# Substitutions in a minibinder against a GatB domain protein

The target, a transamidase GatB domain protein from Bacteroidota: MAQVAVMEAYLPKQLSAEELEAALKEIIAETGATGGKDMGKVMGVASKKLAGIAEGRAISAKVKELLG

The starting design, an 83-residue minibinder: SLPSKREIRRLVRKAIRELRRDIDDLSAVQFIAYKLIHAIEESKDRKVKRLVRDLRRQLKRIDENGDESAAKEIIEILEKYLQ

The two are predicted to dock like this:
């Protein structure tokens, strides 16, 4: 357990729901995305900026909500 | 620094597992495939360069047309790379 605690101090923090939404709003604004046809553009940028700190299904769900 | 051949194979295997889990969410597929590309695209290995090119071709089908069959093609391309 102590070894796990040390390793966790080095792991990237997962974004909260609020942090994820804010980050995705910035990415949507940056890419100029306005609807579902722009999903690939958003996912491409998100995959670079959010790798390791958010999961694809969570990102997908939130982007669909924000662009919907 | 550039990932080793062994690390690239590990990342490809991980991507296959994630894609199979999320195959029904095309946007999640886009995220997973782009994430893999970003991790390996600087490789100078010819086989890896071909892999990236083939993945981008399938992503274009998804990005432009929502082509669900391209998601399955991505898995096949990755599996072939591991053979």

The site spans target Lys37 to Lys64, a mostly helical surface interrupted by a loop carrying Ala51, Ala54 and Glu55. The binder starts with its second helix against this surface, while acidic residues just before that helix pair with target Arg57 and Lys64. Every structure and outcome here is computed, and nothing has been measured.

Each variant is made from, and compared with, the working design, meaning the best so far.

## 1. D25E, F31L and K35I

Binder Asp25 hydrogen-bonds to target Ser60 and forms a salt bridge with Lys64. Binder Phe31 rests on target Ala46, Ser47, Gly56 and Ile59, and binder Lys35 on target Ala51. Do these substitutions render the binder less effective in prediction?

Yes, far less, and no reliable pose emerges. Glutamate keeps the charge but lengthens the reach, and leucine cannot reproduce a flat ring, so either could spoil the fit.

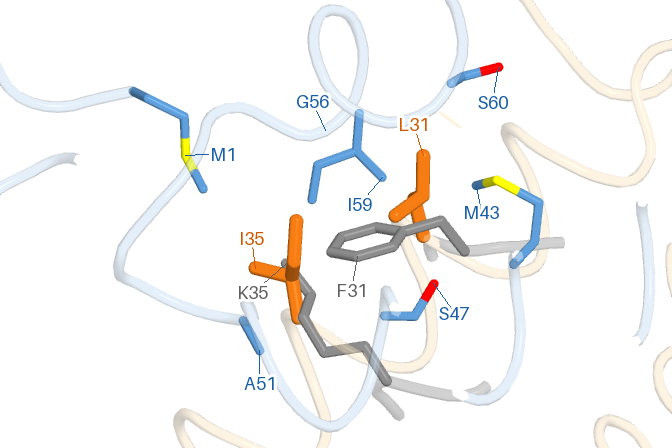
F31L and K35I near target Ser47, Ala51 and Ile59, with old side chains gray, new ones orange and target residues blue. Throughout, dashed lines are the polar contacts of just the one model drawn; only those that persist from model to model count as bonds in the text.

## 2. F31Y, Y34L and K35R

Binder Phe31 covers the patch around target Ala46, Tyr34 lies against target Gly44, and Lys35 meets target Ala51. Is any binding penalty predicted?

None, and no bonus either, so the working design stays. Binder Tyr31 keeps the ring's contacts, adds target Met43 and hydrogen-bonds to the backbone of target Leu50 and Ala54. Binder Arg35 still meets Ala51, but Leu34 only grazes the target, and Ser27 and Gln30 lose contact with target Ser60 and Met43, respectively. Gains and losses may cancel.

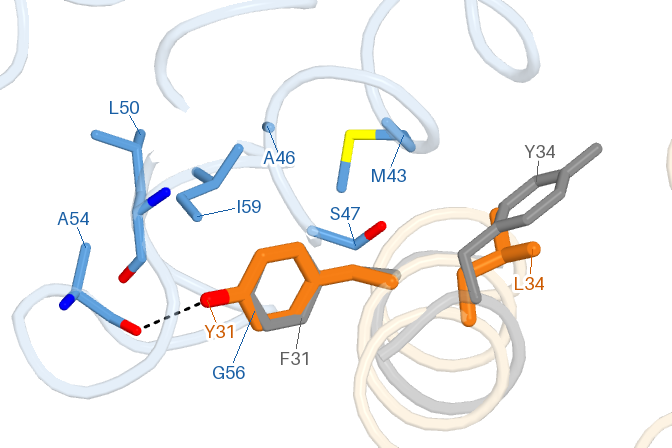
F31Y and Y34L with target Met43, Leu50 and Ala54.

## 3. D22Q, A28H and D63S

Binder Asp22 forms a salt bridge with target Arg57. Binder Ala28 brushes target Gly56, Arg57 and Ser60, and binder Asp63 skims target Lys37 and Gly40. Is this variant expected to bind worse?

Yes, much worse, with no dependable placement. Glutamine gives up the charge pairing, and histidine may be too bulky for alanine's space.

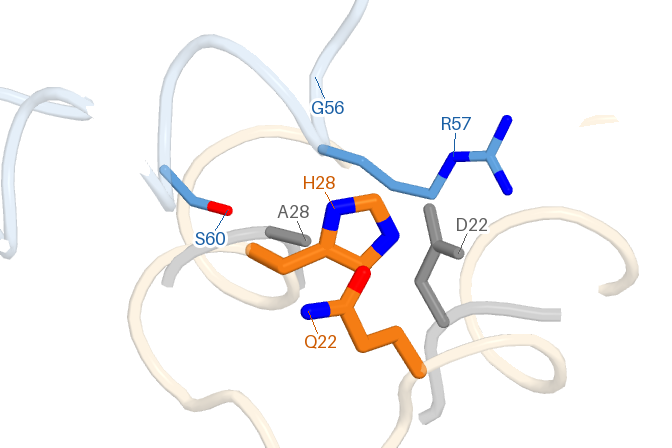
A28H and D22Q with target Gly56, Arg57 and Ser60.

## 4. K35A and E73R

Binder Lys35 lies against target Ala51, while binder Glu73 has no stable target contact. Do these substitutions weaken the modelled interaction?

No, it tightens, and this variant becomes the working design. Binder Ala35 only brushes target Ser47 and Ala51, Ala28 settles onto target Gly56, and Arg73 stays clear. Trimming the lysine may help the helix seat, although the distant charge reversal could also contribute.

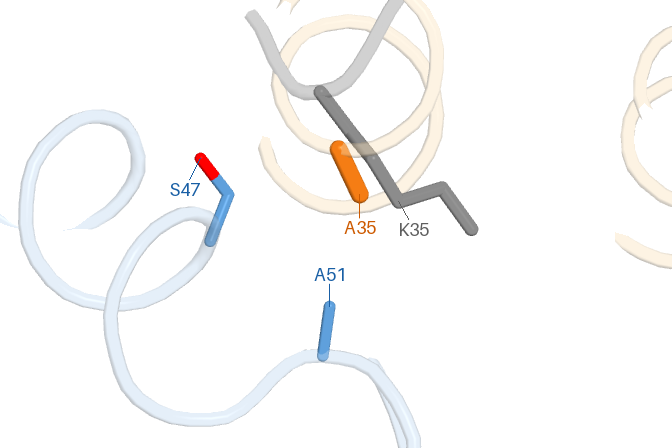
K35A with target Ser47 and Ala51.

## 5. R10Y, F31N and Y34W

Binder Arg10 makes no lasting contact. Phe31 now also reaches target Met43 and Leu50, and Tyr34 covers target Gly44. How does predicted affinity respond?

It falls sharply, and the pose is unresolved. Small, polar asparagine probably leaves the ring's largely nonpolar seat unfilled, and tryptophan may add crowding.

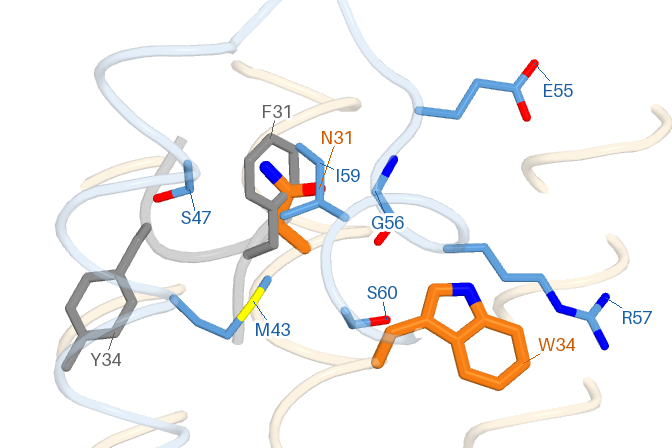
F31N and Y34W with target Met43, Ser47 and Ile59.

## 6. L2P and Q30K

Binder Leu2 sits in a loop without steady target contact, and Gln30 leans on target Met43. Do these substitutions make the modelled binder less effective?

Yes, much less, leaving no trustworthy pose. Lysine may be unwelcome beside a greasy methionine on a lysine-rich helix, but an effect of the proline cannot be excluded.

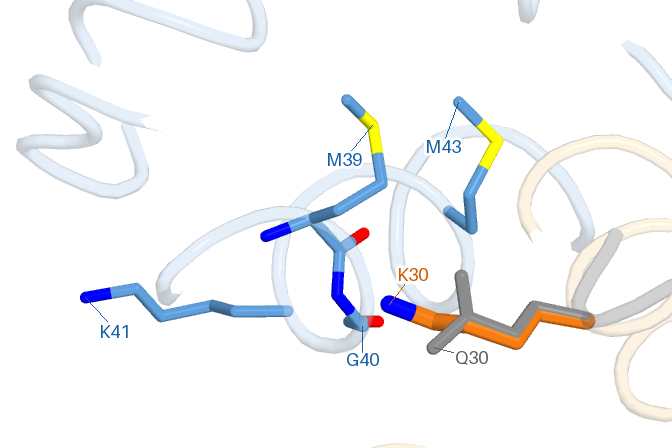
Q30K with target Met39, Lys41 and Met43, the variant laid onto the earlier design's pose.

## 7. P3V and D22Y

Binder Pro3 has no regular partner, whereas Asp22 pairs with target Arg57. Do these substitutions carry a predicted penalty?

Yes, a large one, and the complex cannot be placed with confidence. Losing the salt bridge is the likelier cause, since tyrosine offers arginine no negative charge.

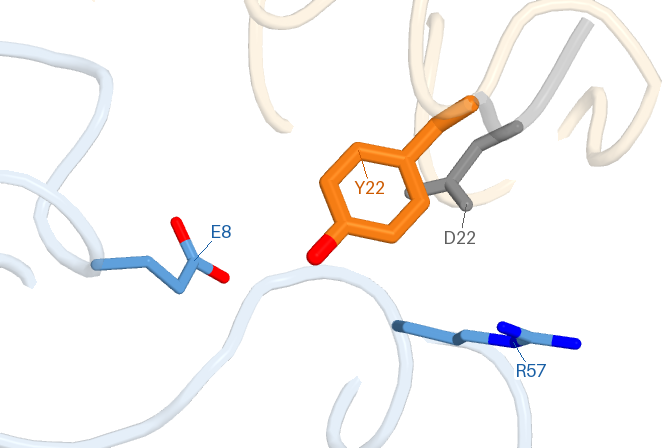
D22Y with target Glu8 and Arg57.

## 8. E7L, D25M and Y34Q

Binder Glu7 makes no steady contact, Asp25 holds target Ser60 and Lys64, and Tyr34 rests on target Gly44. Is this variant a worse binder in prediction?

Yes, far worse, without a credible pose. Methionine cannot replace aspartate's polar bonds, and glutamine offers less flat surface than tyrosine. Both may matter.

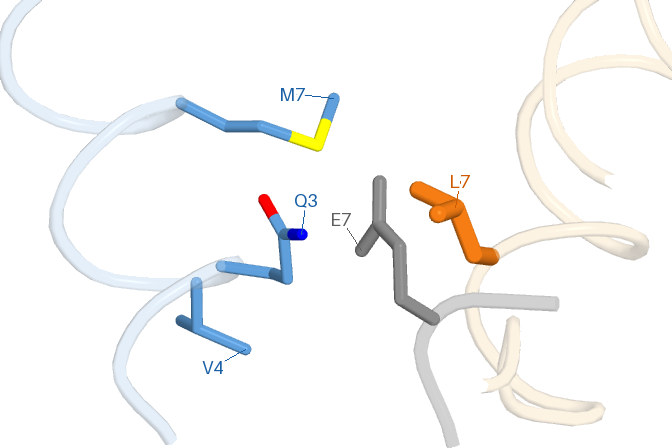
E7L with target Gln3, Val4 and Met7, the variant laid onto the earlier design's pose.

## 9. E18L, R20K and S27G

Binder Glu18 and Arg20 have no persistent target contacts, while Ser27 presses on target Met39, Met43 and Ser60. Is the interaction predicted to weaken?

No, it tightens greatly, and this variant becomes the working design. Binder Gly27 only skims those residues, and Ala28 moves from target Gly56 to Arg57. Removing a side chain may let the helix nestle against the methionines. Binder Leu18 and Lys20 remain out of contact but could share the credit.

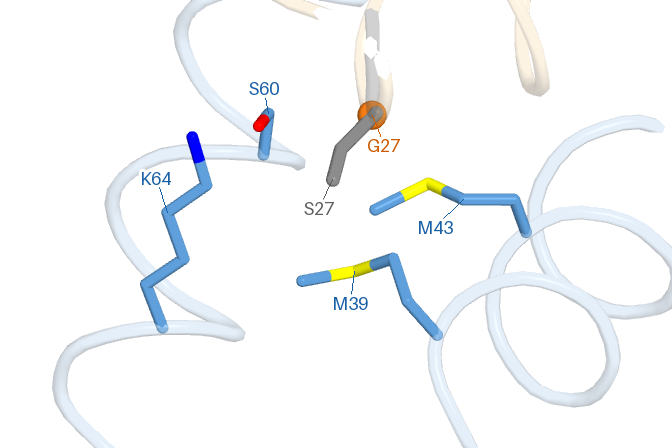
S27G with target Met39, Met43 and Ser60.

## 10. A28Q and F31V

Binder Ala28 sits against target Arg57, and Phe31 spans the patch from target Met43 to Ile59. What happens to computed affinity?

It drops steeply, and no convincing pose remains. Glutamine probably crowds a tight spot, while valine is short for the ring's seat and less suited to a helix.

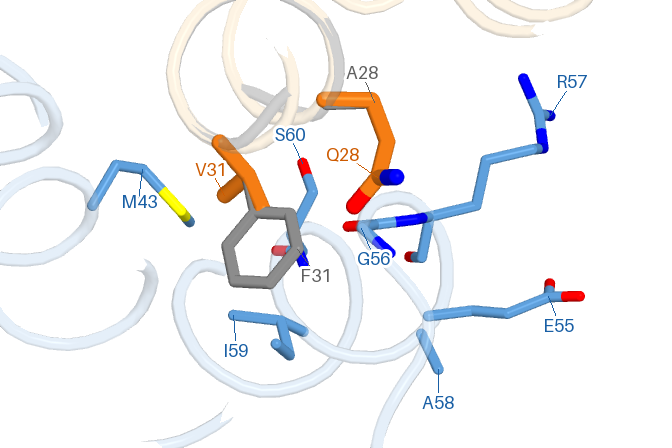
F31V and A28Q with target Met43, Arg57 and Ile59, the variant laid onto the earlier design's pose.

## 11. R21E, A28I and Q30I

In the working design, binder Arg21 forms a salt bridge with target Glu55. Ala28 meets target Arg57, and Gln30 target Met43. Do these substitutions leave the binder less effective in the model?

Yes, far less. Binder Ile28 still meets Arg57 and Ile30 touches target Gly40 and Met43, but the pose shifts. The Glu55 bridge is gone, and binder Asp22 no longer packs against Arg57. Charge reversal and branched bulk are both plausible causes.

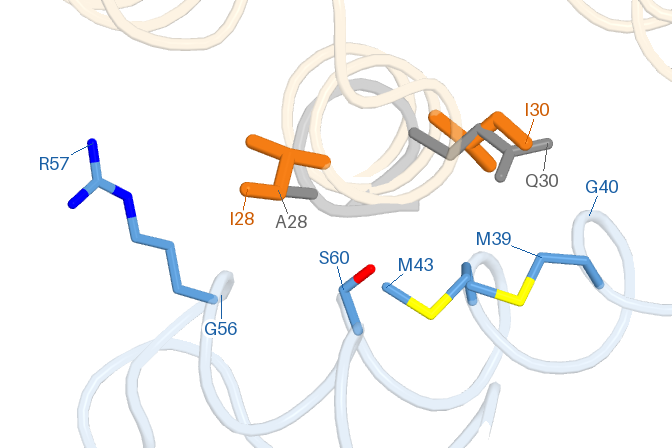
Q30I and A28I with target Gly40, Met43 and Arg57.

## 12. R21Y, Y34F and D63L

Binder Arg21 pairs with target Glu55, Tyr34 covers target Gly44, and Asp63 now rests on target Gly40. Is a binding penalty expected?

Yes, a heavy one. Binder Tyr21 trades the salt bridge for a backbone hydrogen bond to target Arg57, Leu63 makes only glancing contact, and Phe31 loses target Met43. Binder Phe34 keeps Gly44, so the other two substitutions seem likelier causes.

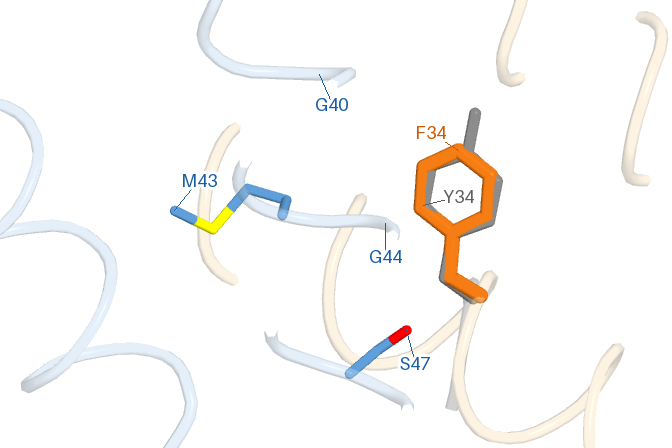
Y34F with target Met43, Gly44 and Ser47.

## 13. G27A, A28L and Y34M

Binder Gly27 skims target Met39, Met43 and Ser60, Ala28 meets target Arg57, and Tyr34 lies on target Gly44. Is this variant predicted to bind worse?

Yes, much worse. Binder Ala27 presses on both methionines, Leu28 on target Gly56 and Arg57, and Met34 keeps Gly44. However, the pose shifts: binder Gln30 loses Met43, and Arg21 leaves target Glu55 for the like-charged Arg57. The added bulk probably pushes the helix out of register.

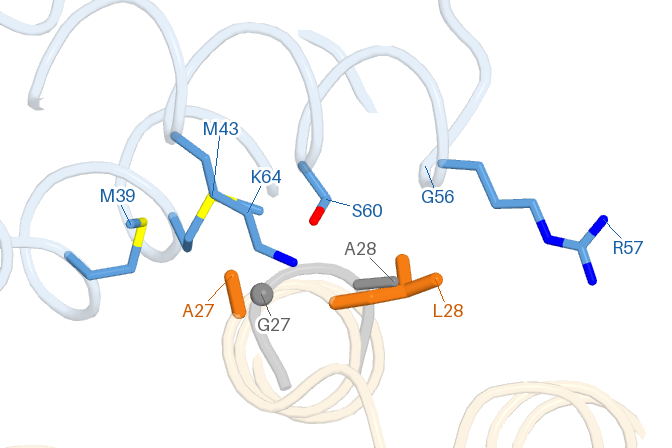
A28L and G27A with target Met39, Met43 and Arg57.

## 14. D25A, F31S and Y34F

Binder Asp25 bonds to target Ser60 and Lys64, Phe31 fills the central patch, and Tyr34 covers target Gly44. Do these substitutions weaken the computed interaction?

Yes, severely, and the placement is uncertain. Alanine and serine remove a polar anchor and a broad packing surface together, which probably outweighs the lost tyrosine hydroxyl.

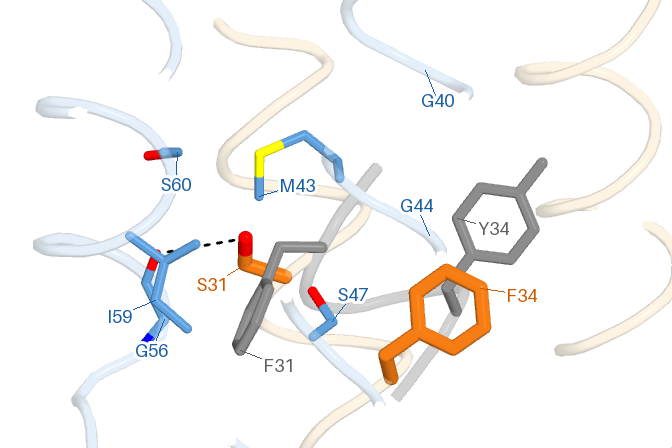
F31S and Y34F with target Gly44, Ser47 and Ile59.

## 15. R21V, D22N and D63S

Binder Arg21 and Asp22 bridge to target Glu55 and Arg57, respectively, and Asp63 touches target Gly40. What is the effect on predicted affinity?

It decreases greatly. Binder Asn22 hydrogen-bonds to Arg57, as does Val21 through backbone, while Ser63 hardly reaches the target. Neutral hydrogen bonds seem to be poor replacements for the two charge pairs.

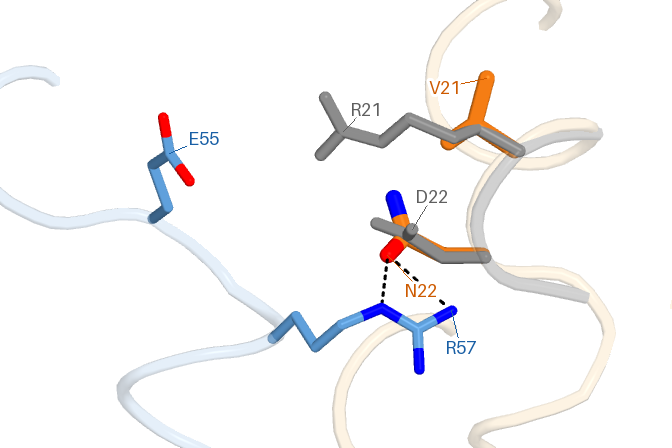
R21V and D22N with target Glu55 and Arg57.

## 16. D25E, Q30Y and F31L

Binder Asp25 engages target Ser60 and Lys64, while Gln30 and Phe31 both touch target Met43. Do these substitutions render the binder less effective in prediction?

Yes, far less, with no reliable pose. D25E and F31L also appear in variant 1, which suggests that one or both fit poorly, though Tyr30 may add crowding.

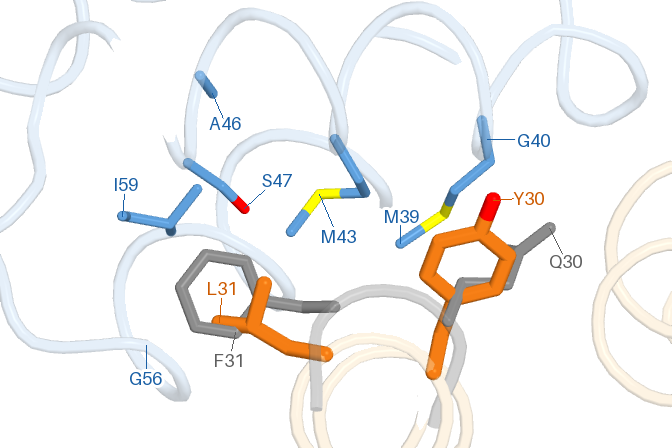
F31L and Q30Y with target Met43, Ala46 and Ile59.

## What this target wants

The best design is variant 9, which carries E18L, R20K, S27G, K35A and E73R. It has a confidently modelled interface and is predicted to bind far better than the start.

Its sequence: SLPSKREIRRLVRKAIRLLKRDIDDLGAVQFIAYALIHAIEESKDRKVKRLVRDLRRQLKRIDENGDESAAKRIIEILEKYLQ

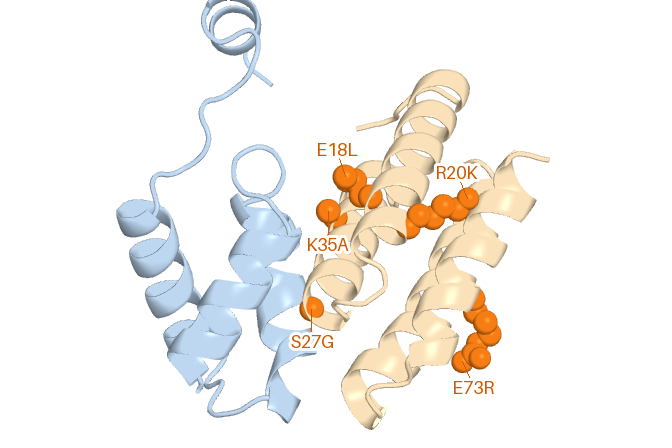
The final complex, with the target pale blue, the binder pale orange and side chains that differ from the start as orange spheres.

Because substitutions come in groups, the lessons for individual positions are inferences. The predictions favor an aromatic ring at binder position 31, over target Met43, Ala46, Ser47, Gly56 and Ile59. Phenylalanine serves and tyrosine appears tolerated, whereas every variant with a smaller residue there loses its pose.

They also favor three charge pairs: binder Arg21 with target Glu55, binder Asp22 with target Arg57, and binder Asp25 with target Lys64, supported by a hydrogen bond to Ser60.

Along the binder's second helix, they favor small residues, with glycine at 27 and alanine at 28 and 35. Binder Gln30, Tyr34 and Asp63 add packing on target Met43, Gly44 and Gly40, respectively. Binder His38 hydrogen-bonds to target Ser47 and the Gly44 backbone, though no variant tests it.

The changes to avoid, on these predictions, are removing the ring at 31, disturbing the charge pairs and adding bulk at 28, where a larger side chain can keep or gain contacts while the whole design fares worse.